# Side-chain changes in a minibinder against TsaE

The binder covers a patch of bacterial TsaE (tRNA threonylcarbamoyladenosine biosynthesis protein) where helices and loops mix hydrophobic side chains with acidic and other polar groups.

Target sequence: MEIECNSVEETQKFAFEFSKNIEMGSIISLNGDLGAGKTTFAQGFARGMGIKQHVGSPTFKLVSEYHGENMKLFHVDCYRLSGINDFLNMGGENLLLSESGVCLFEWASIIEGVLPINTIIIDFIRFKDNSNKRLIKISGTD

Starting minibinder, 69 residues: PPFTQTAAYRTALKSLGRDFLQLDRAAGGRKTNREVLERALAERRREGELTDEQLRQLGAAVARRFIPQ

Backbone model:
Amino acid sequence: MEIECNSVEETQKFAFEFSKNIEMGSIISLNGDLGAGKTTFAQGFARGMGIKQHVGSPTFKLVSEYHGENMKLFHVDCYRLSGINDFLNMGGENLLLSESGVCLFEWASIIEGVLPINTIIIDFIRFKDNSNKRLIKISGTD
Amino acid sequence: PPFTQTAAYRTALKSLGRDFLQLDRAAGGRKTNREVLERALAERRREGELTDEQLRQLGAAVARRFIPQ
Repeated sequence: MEIECNSVEETQKFAFEFSKNIEMGSIISLNGDLGAGKTTFAQGFARGMGIKQHVGSPTFKLVSEYHGENMKLFHVDCYRLSGINDFLNMGGENLLLSESGVCLFEWASIIEGVLPINTIIIDFIRFKDNSNKRLIKISGTD
Repeated sequence: PPFTQTAAYRTALKSLGRDFLQLDRAAGGRKTNREVLERALAERRREGELTDEQLRQLGAAVARRFIPQ
């Protein structure tokens, strides 16, 4: 599935509605360069789950946990991990095997080898000639 | 309650899943390797803590997540 969003508001609105259809236990990988819209998407997604807290980039926290209306949200940033062994040594498999919430992973290419086969992949692509436009590609939902 | 809804299931699932992922890495990182899963299940069968049906349920949950059909 592909969708074009022309503003922060459109990205957040799409993420809000997308969150309403996500099943408990889902693993989502947010892929894209710095400033591509990953945090914007995460903010709209969290709002759709009923989370009132501010959602920021978890780069230095590794894992941020939020309580939604019906399920938990785990927001994970793999940027500072050196690889799969670091992830497993911190007990990261508990996130992948959890059935109590949804995981949003940033920089998940670092742990790609242990991601479940039904991981939802969301790619954020900027346009050189239109800084407000994003192409959002979603796969793994079938 | 059904086993899949118990704390024992969730604990056993995390344990099996961790061993599977670690053993798969040792075997060259092939996360779809059913031989790795069967090895981890065989160890638990030898321990005698879980029934054959419980082991089948746990194995199916790991395979569904990490092993293509």

On the target, I84, L88, E93, N94, L96 and L97 lie in helices, while E99 and the stretch from G113 to N118 lie in loops. All structures and outcomes here come from a prediction model, and no binding has been measured. Each mutant is built on and compared with the working design, the best so far.

## 1. Binder positions 13 and 68

The changes are L to H at position 13, in helix 1, and P to S at position 68, in a loop. L13 rests against target L97, and P68 against target I117.

The mutant ranks lower and is dropped. The model cannot place it reliably. Losing either nonpolar contact could be responsible.

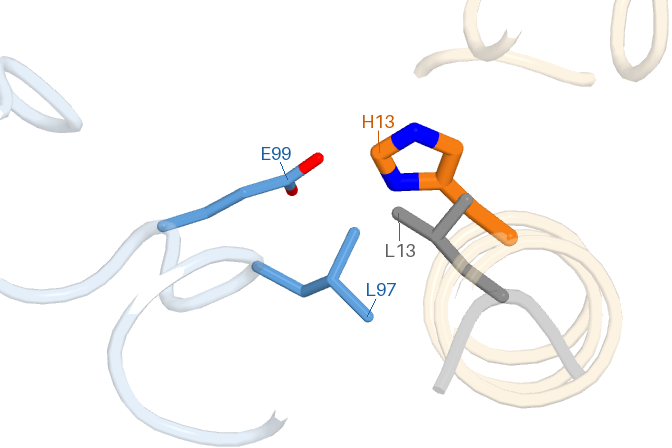
L to H at position 13 near target L97 and E99, with the old side chain gray, the new one orange and target residues blue. Throughout, dashed lines are the polar contacts of just the one model drawn; only those that persist from model to model count as bonds in the text.

## 2. Binder position 65

R to I at position 65, in helix 3, replaces a residue that forms a salt bridge with target E99 and a backbone-to-backbone hydrogen bond with target I117.

Predicted affinity is far lower, and the start is retained. No dependable pose emerges. The lost charge may contribute, or isoleucine's branched shape may fit poorly where the backbones meet.

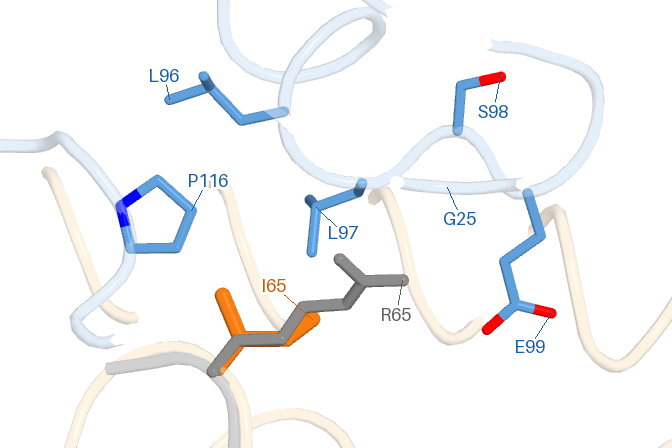
R to I at position 65, overlaid on the earlier pose, near target L97, E99 and P116.

## 3. Binder positions 17 and 21

Helix 1 takes G to I at position 17 and L to Q at position 21. G17 only grazes target L97, while L21 lies against target V114.

This pair ranks far lower and is discarded. Its placement is uncertain. Glutamine may be too polar beside the valine, or isoleucine may crowd the interface.

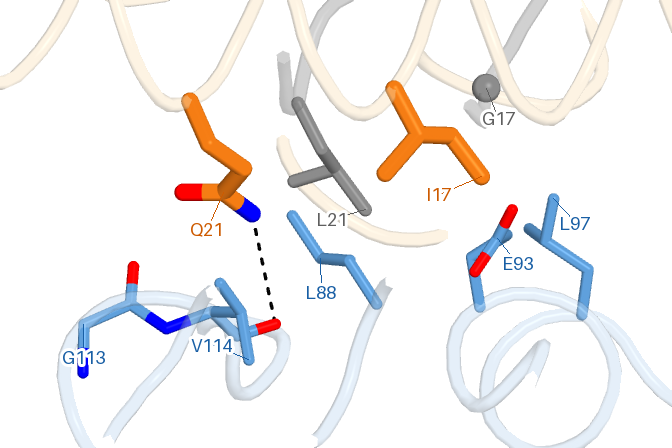
G to I at position 17 and L to Q at position 21, with target L88, L97 and V114.

## 4. Binder positions 25 and 66

R to N at position 25, in helix 1, accompanies F to Y at position 66, in helix 3. R25 touches target I84, and F66 sits against target L97, L115 and P116.

The ranking is about level, so neither is kept. N25 still touches I84 and hydrogen-bonds to target N85. Y66 trades L97 for target V114 and hydrogen-bonds to its backbone, and binder L21 reaches target L88. The new hydrogen bonds may only repay the cost of displacing water.

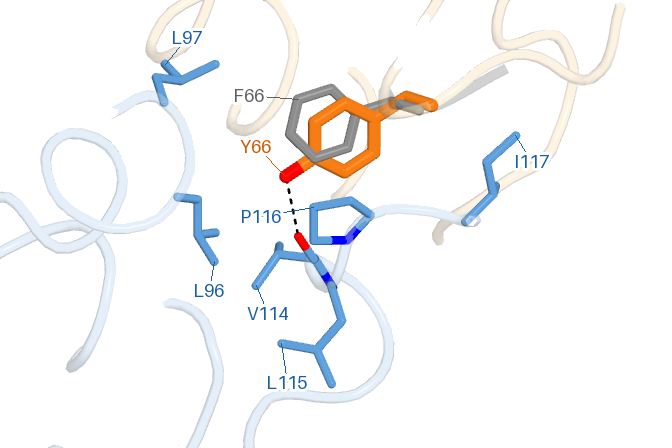
F to Y at position 66, with target L97, V114, L115 and P116.

## 5. Binder position 18

The change is R to M at position 18, in helix 1. R18 lies along target E93, forms a salt bridge with it and hydrogen-bonds to the backbone of target L88.

Predicted affinity is lower, so arginine stays. The mutant has no trustworthy pose. Methionine can supply neither polar interaction, which probably explains the drop.

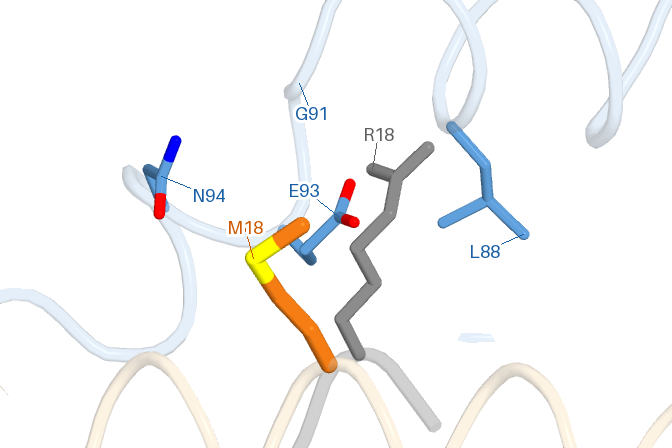
R to M at position 18, with target L88, E93 and N94.

## 6. Binder positions 25 and 33

R to N at position 25 now comes with N to R at position 33, in helix 2. R25 contacts target I84, whereas N33 has no consistent partner on the target.

The mutant ranks higher and becomes the working design. N25 again meets target I84 and N85, and R33 hydrogen-bonds to the backbone of target G113. Arginine's reach may help, though it is not tested alone.

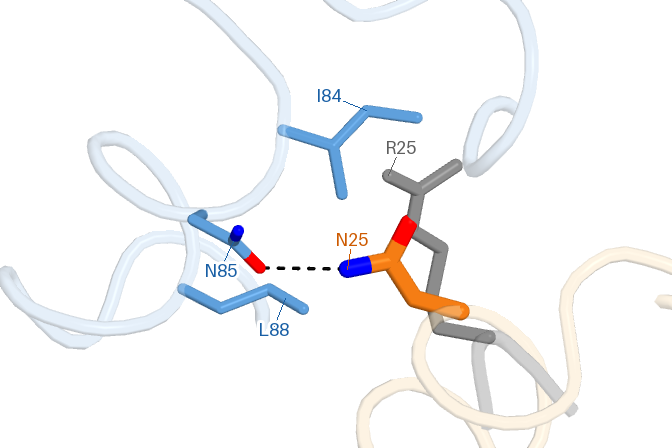
R to N at position 25, with target I84, N85 and L88.

## 7. Binder positions 17 and 65

This mutant combines G to Y at position 17 with R to G at position 65. G17 skims target L97. R65 pairs with target E99 and hydrogen-bonds to the backbones of target L96 and I117.

Predicted affinity is essentially unchanged, and the working design stands. Y17 covers target L96 and L97, and G65 keeps the I117 backbone bond. Other contacts shift, with binder P68 leaving I117. The added packing may offset the loss of arginine, whose salt bridge appears dispensable here.

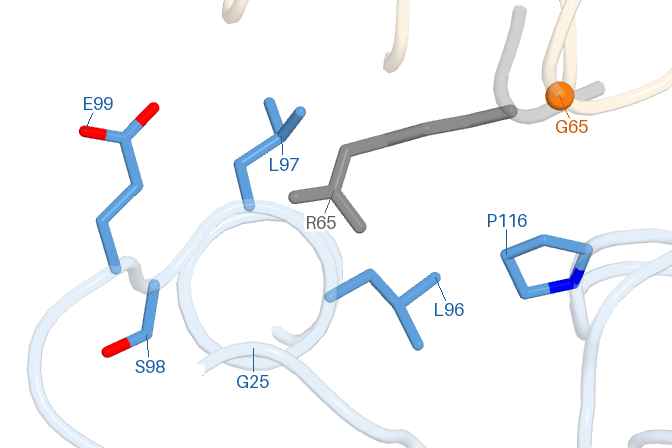
R to G at position 65, with target L96, L97 and E99.

## 8. Binder position 14

K to A at position 14 shortens a helix 1 side chain that only brushes target N94 and L97.

It ranks about the same and is not adopted. A14 lightly touches those residues and target E93, suggesting that lysine adds little here.

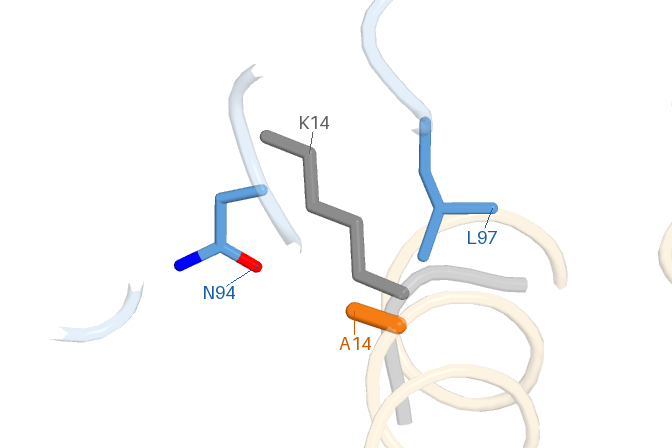
K to A at position 14, with target N94 and L97.

## 9. Binder positions 25 and 66

The changes are N to M at position 25 and F to K at position 66. N25 contacts target I84 and N85, and F66 contacts target L97, L115 and P116.

The result ranks far lower and is set aside. The model finds no reliable arrangement. A charge among hydrophobic residues is the likelier cause, although methionine's part is not separated.

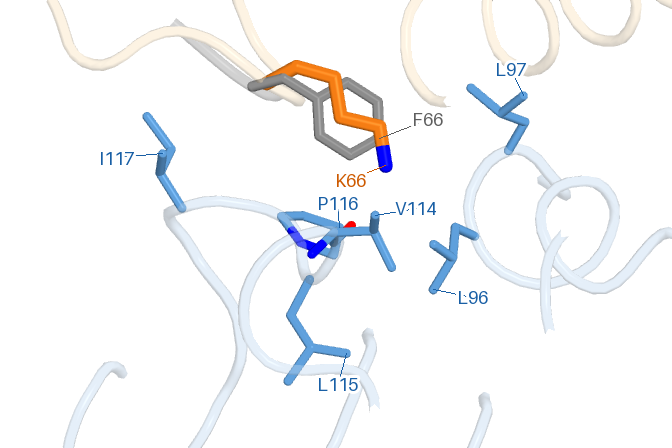
F to K at position 66, overlaid on the earlier pose, near target L97, L115 and P116.

## 10. Binder positions 14 and 66

K to A at position 14 joins F to Y at position 66. K14 grazes target N94 and L97, while F66 lies on target L97, L115 and P116.

Predicted affinity is higher, and both changes are carried forward. Y66 sits against target V114, L115 and P116 and hydrogen-bonds to the V114 backbone, while binder R65 gains contact with L97. Both changes appear earlier in level-ranking mutants, so the benefit may depend on their combination or on the surrounding sequence.

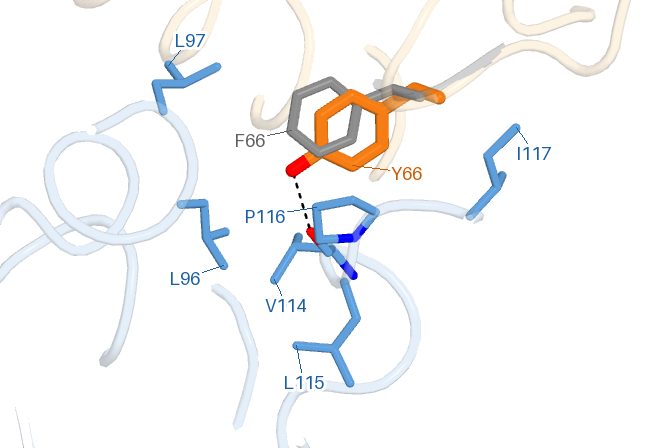
F to Y at position 66, beside target V114, L115 and P116.

## 11. Binder position 14

A to W at position 14 puts a large ring where alanine lightly touches target E93, N94 and L97.

The mutant ranks lower, so alanine remains. W14 presses against N94 and L97. These closer contacts do not explain the drop, though the bulk may be awkward to accommodate.

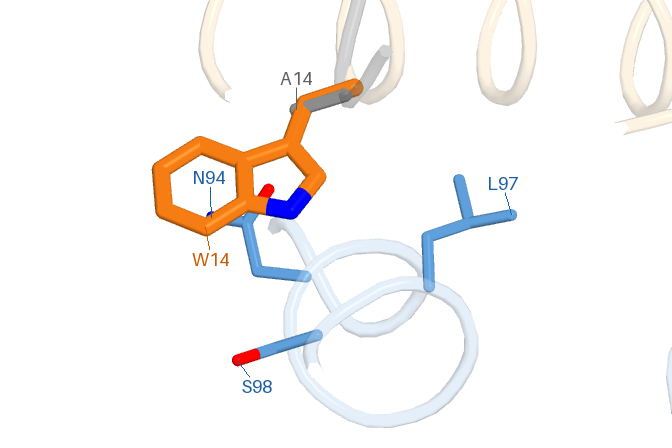
A to W at position 14, with target N94, L97 and S98.

## 12. Binder positions 14 and 65

A to E at position 14 is paired with R to Y at position 65. A14 skims target E93, N94 and L97. R65 touches target L97, pairs with E99 and bonds to the I117 backbone.

Predicted affinity is much lower, and neither change is kept. E14 makes only faint contact. Y65 retains L97 and I117 and adds target P116, but a hydrogen bond replaces the salt bridge. Binder R18 bonds to target N94 instead of the L88 backbone, and binder L21 leaves L88. A more negative binder plausibly suits this acidic surface poorly.

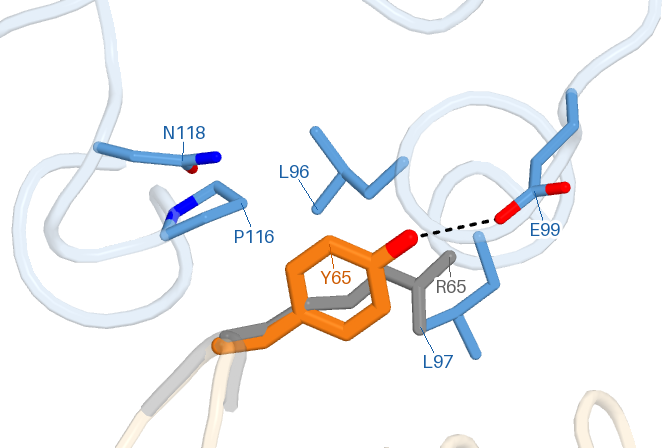
R to Y at position 65, with target L97, E99 and P116.

## 13. Binder position 25

N to I at position 25 replaces a residue that touches target I84 and hydrogen-bonds to target N85.

This ranks higher and becomes the working design. I25 keeps only the I84 contact, and binder L21 loses target L88. A hydrophobic partner for I84 seems worth more than the hydrogen bond, and isoleucine may also suit the helix better than asparagine.

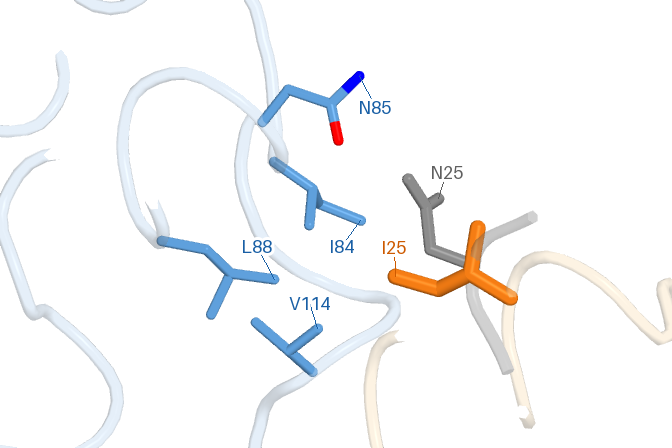
N to I at position 25, with target I84, N85 and L88.

## 14. Binder positions 14 and 56

The changes are A to K at position 14 and R to E at position 56, in helix 3. A14 brushes target E93, N94 and L97, and R56 makes no lasting target contact.

Predicted affinity is lower, leaving the working design in place. K14 rests on N94, while E56 also lacks a steady partner. The contacts offer no clear explanation.

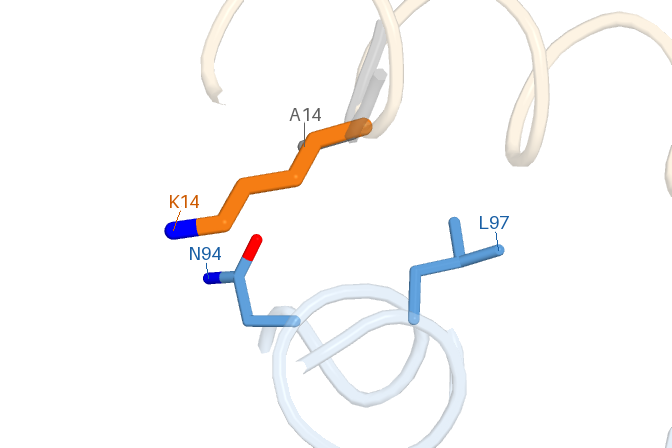
A to K at position 14, with target N94 and L97.

## 15. Binder positions 64 and 68

R to P at position 64, in helix 3, comes with P to D at position 68. R64 forms a salt bridge with target E99, and P68 leans on target I117.

The mutant ranks far lower and is dropped. Its pose is unresolved. Proline may disrupt the helix, and aspartate is probably a poor neighbour for I117.

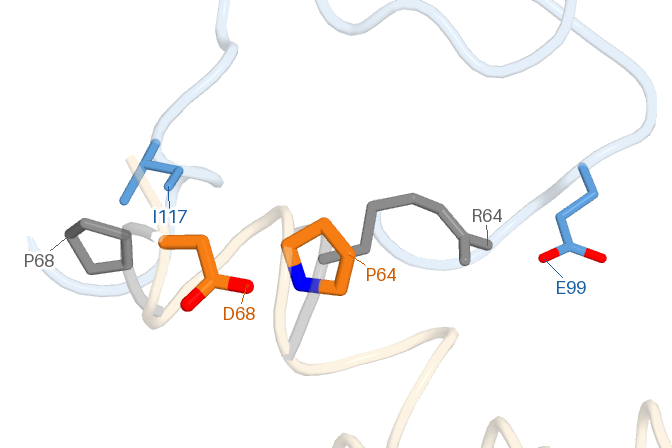
R to P at position 64 and P to D at position 68, overlaid on the earlier pose, near target E99 and I117.

## 16. Binder positions 9, 21 and 64

Helix 1 takes Y to R at position 9 and L to M at position 21, and helix 3 takes R to Y at position 64. Target E99 has a hydrogen bond with Y9 and a salt bridge with R64, while L21 touches target V114.

Predicted affinity is higher, and all three are kept. R9 now forms a salt bridge with E99, M21 spans target E93, L96 and V114, and Y64 grazes target I117 and N118. Binder L13 and A14 settle against E99 and N94 respectively, while binder R65 loses its bond to the L96 backbone. The relocated charge or methionine's reach could account for the gain, but no change is isolated.

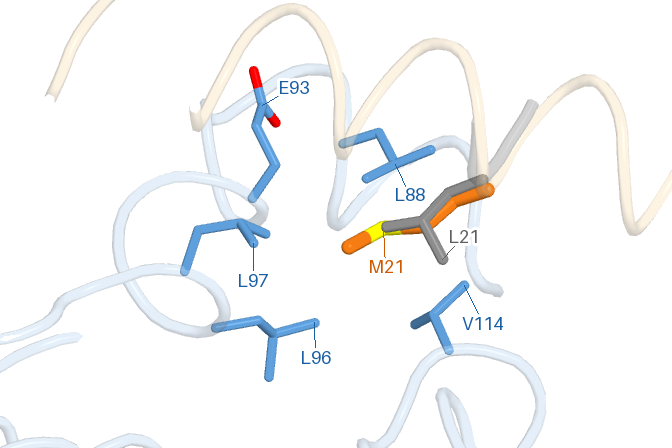
L to M at position 21, with target E93, L96 and V114.

## The resulting design

Mutant 16 is the best overall and ranks far higher than the start, with a confidently predicted interface. It carries the new residues R9, A14, M21, I25, R33, Y64 and Y66.

Final sequence: PPFTQTAARRTALASLGRDFMQLDIAAGGRKTRREVLERALAERRREGELTDEQLRQLGAAVAYRYIPQ

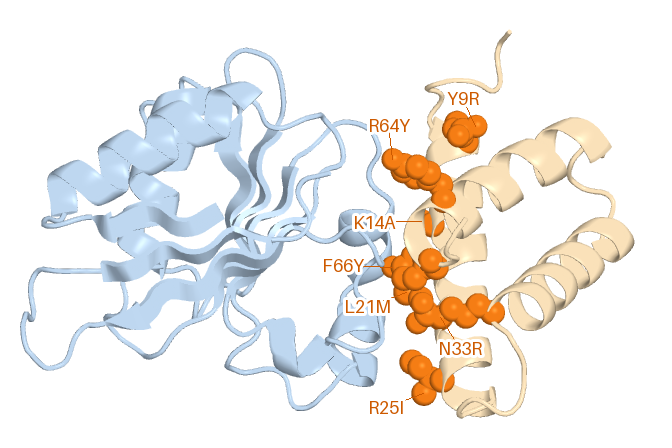
The final complex, with the target pale blue, the binder pale orange and side chains that differ from the start as orange spheres.

## What TsaE wants from a binder

Along binder helix 1, the predictions favor nonpolar side chains: L13 against target L97, M21 against L96 and V114, and I25 against I84. They also favor arginines facing the target's acids, with R18 engaging E93 and the L88 backbone, and R9 engaging E99. Alanine suffices at position 14.

At the target's loop, the favored design uses Y66 to cover V114 through P116 and bond to the backbone, while the R65 backbone and the P68 ring meet I117. Single changes support R18, I25 and R65 over the alternatives tested against them, whereas most other preferences rest on combined changes.

The predictions disfavor tryptophan at binder position 14, methionine at 18 and isoleucine at 65. Less directly, they argue against polar or charged replacements at 13, 21, 66 and 68, added negative charge, and proline within helix 3.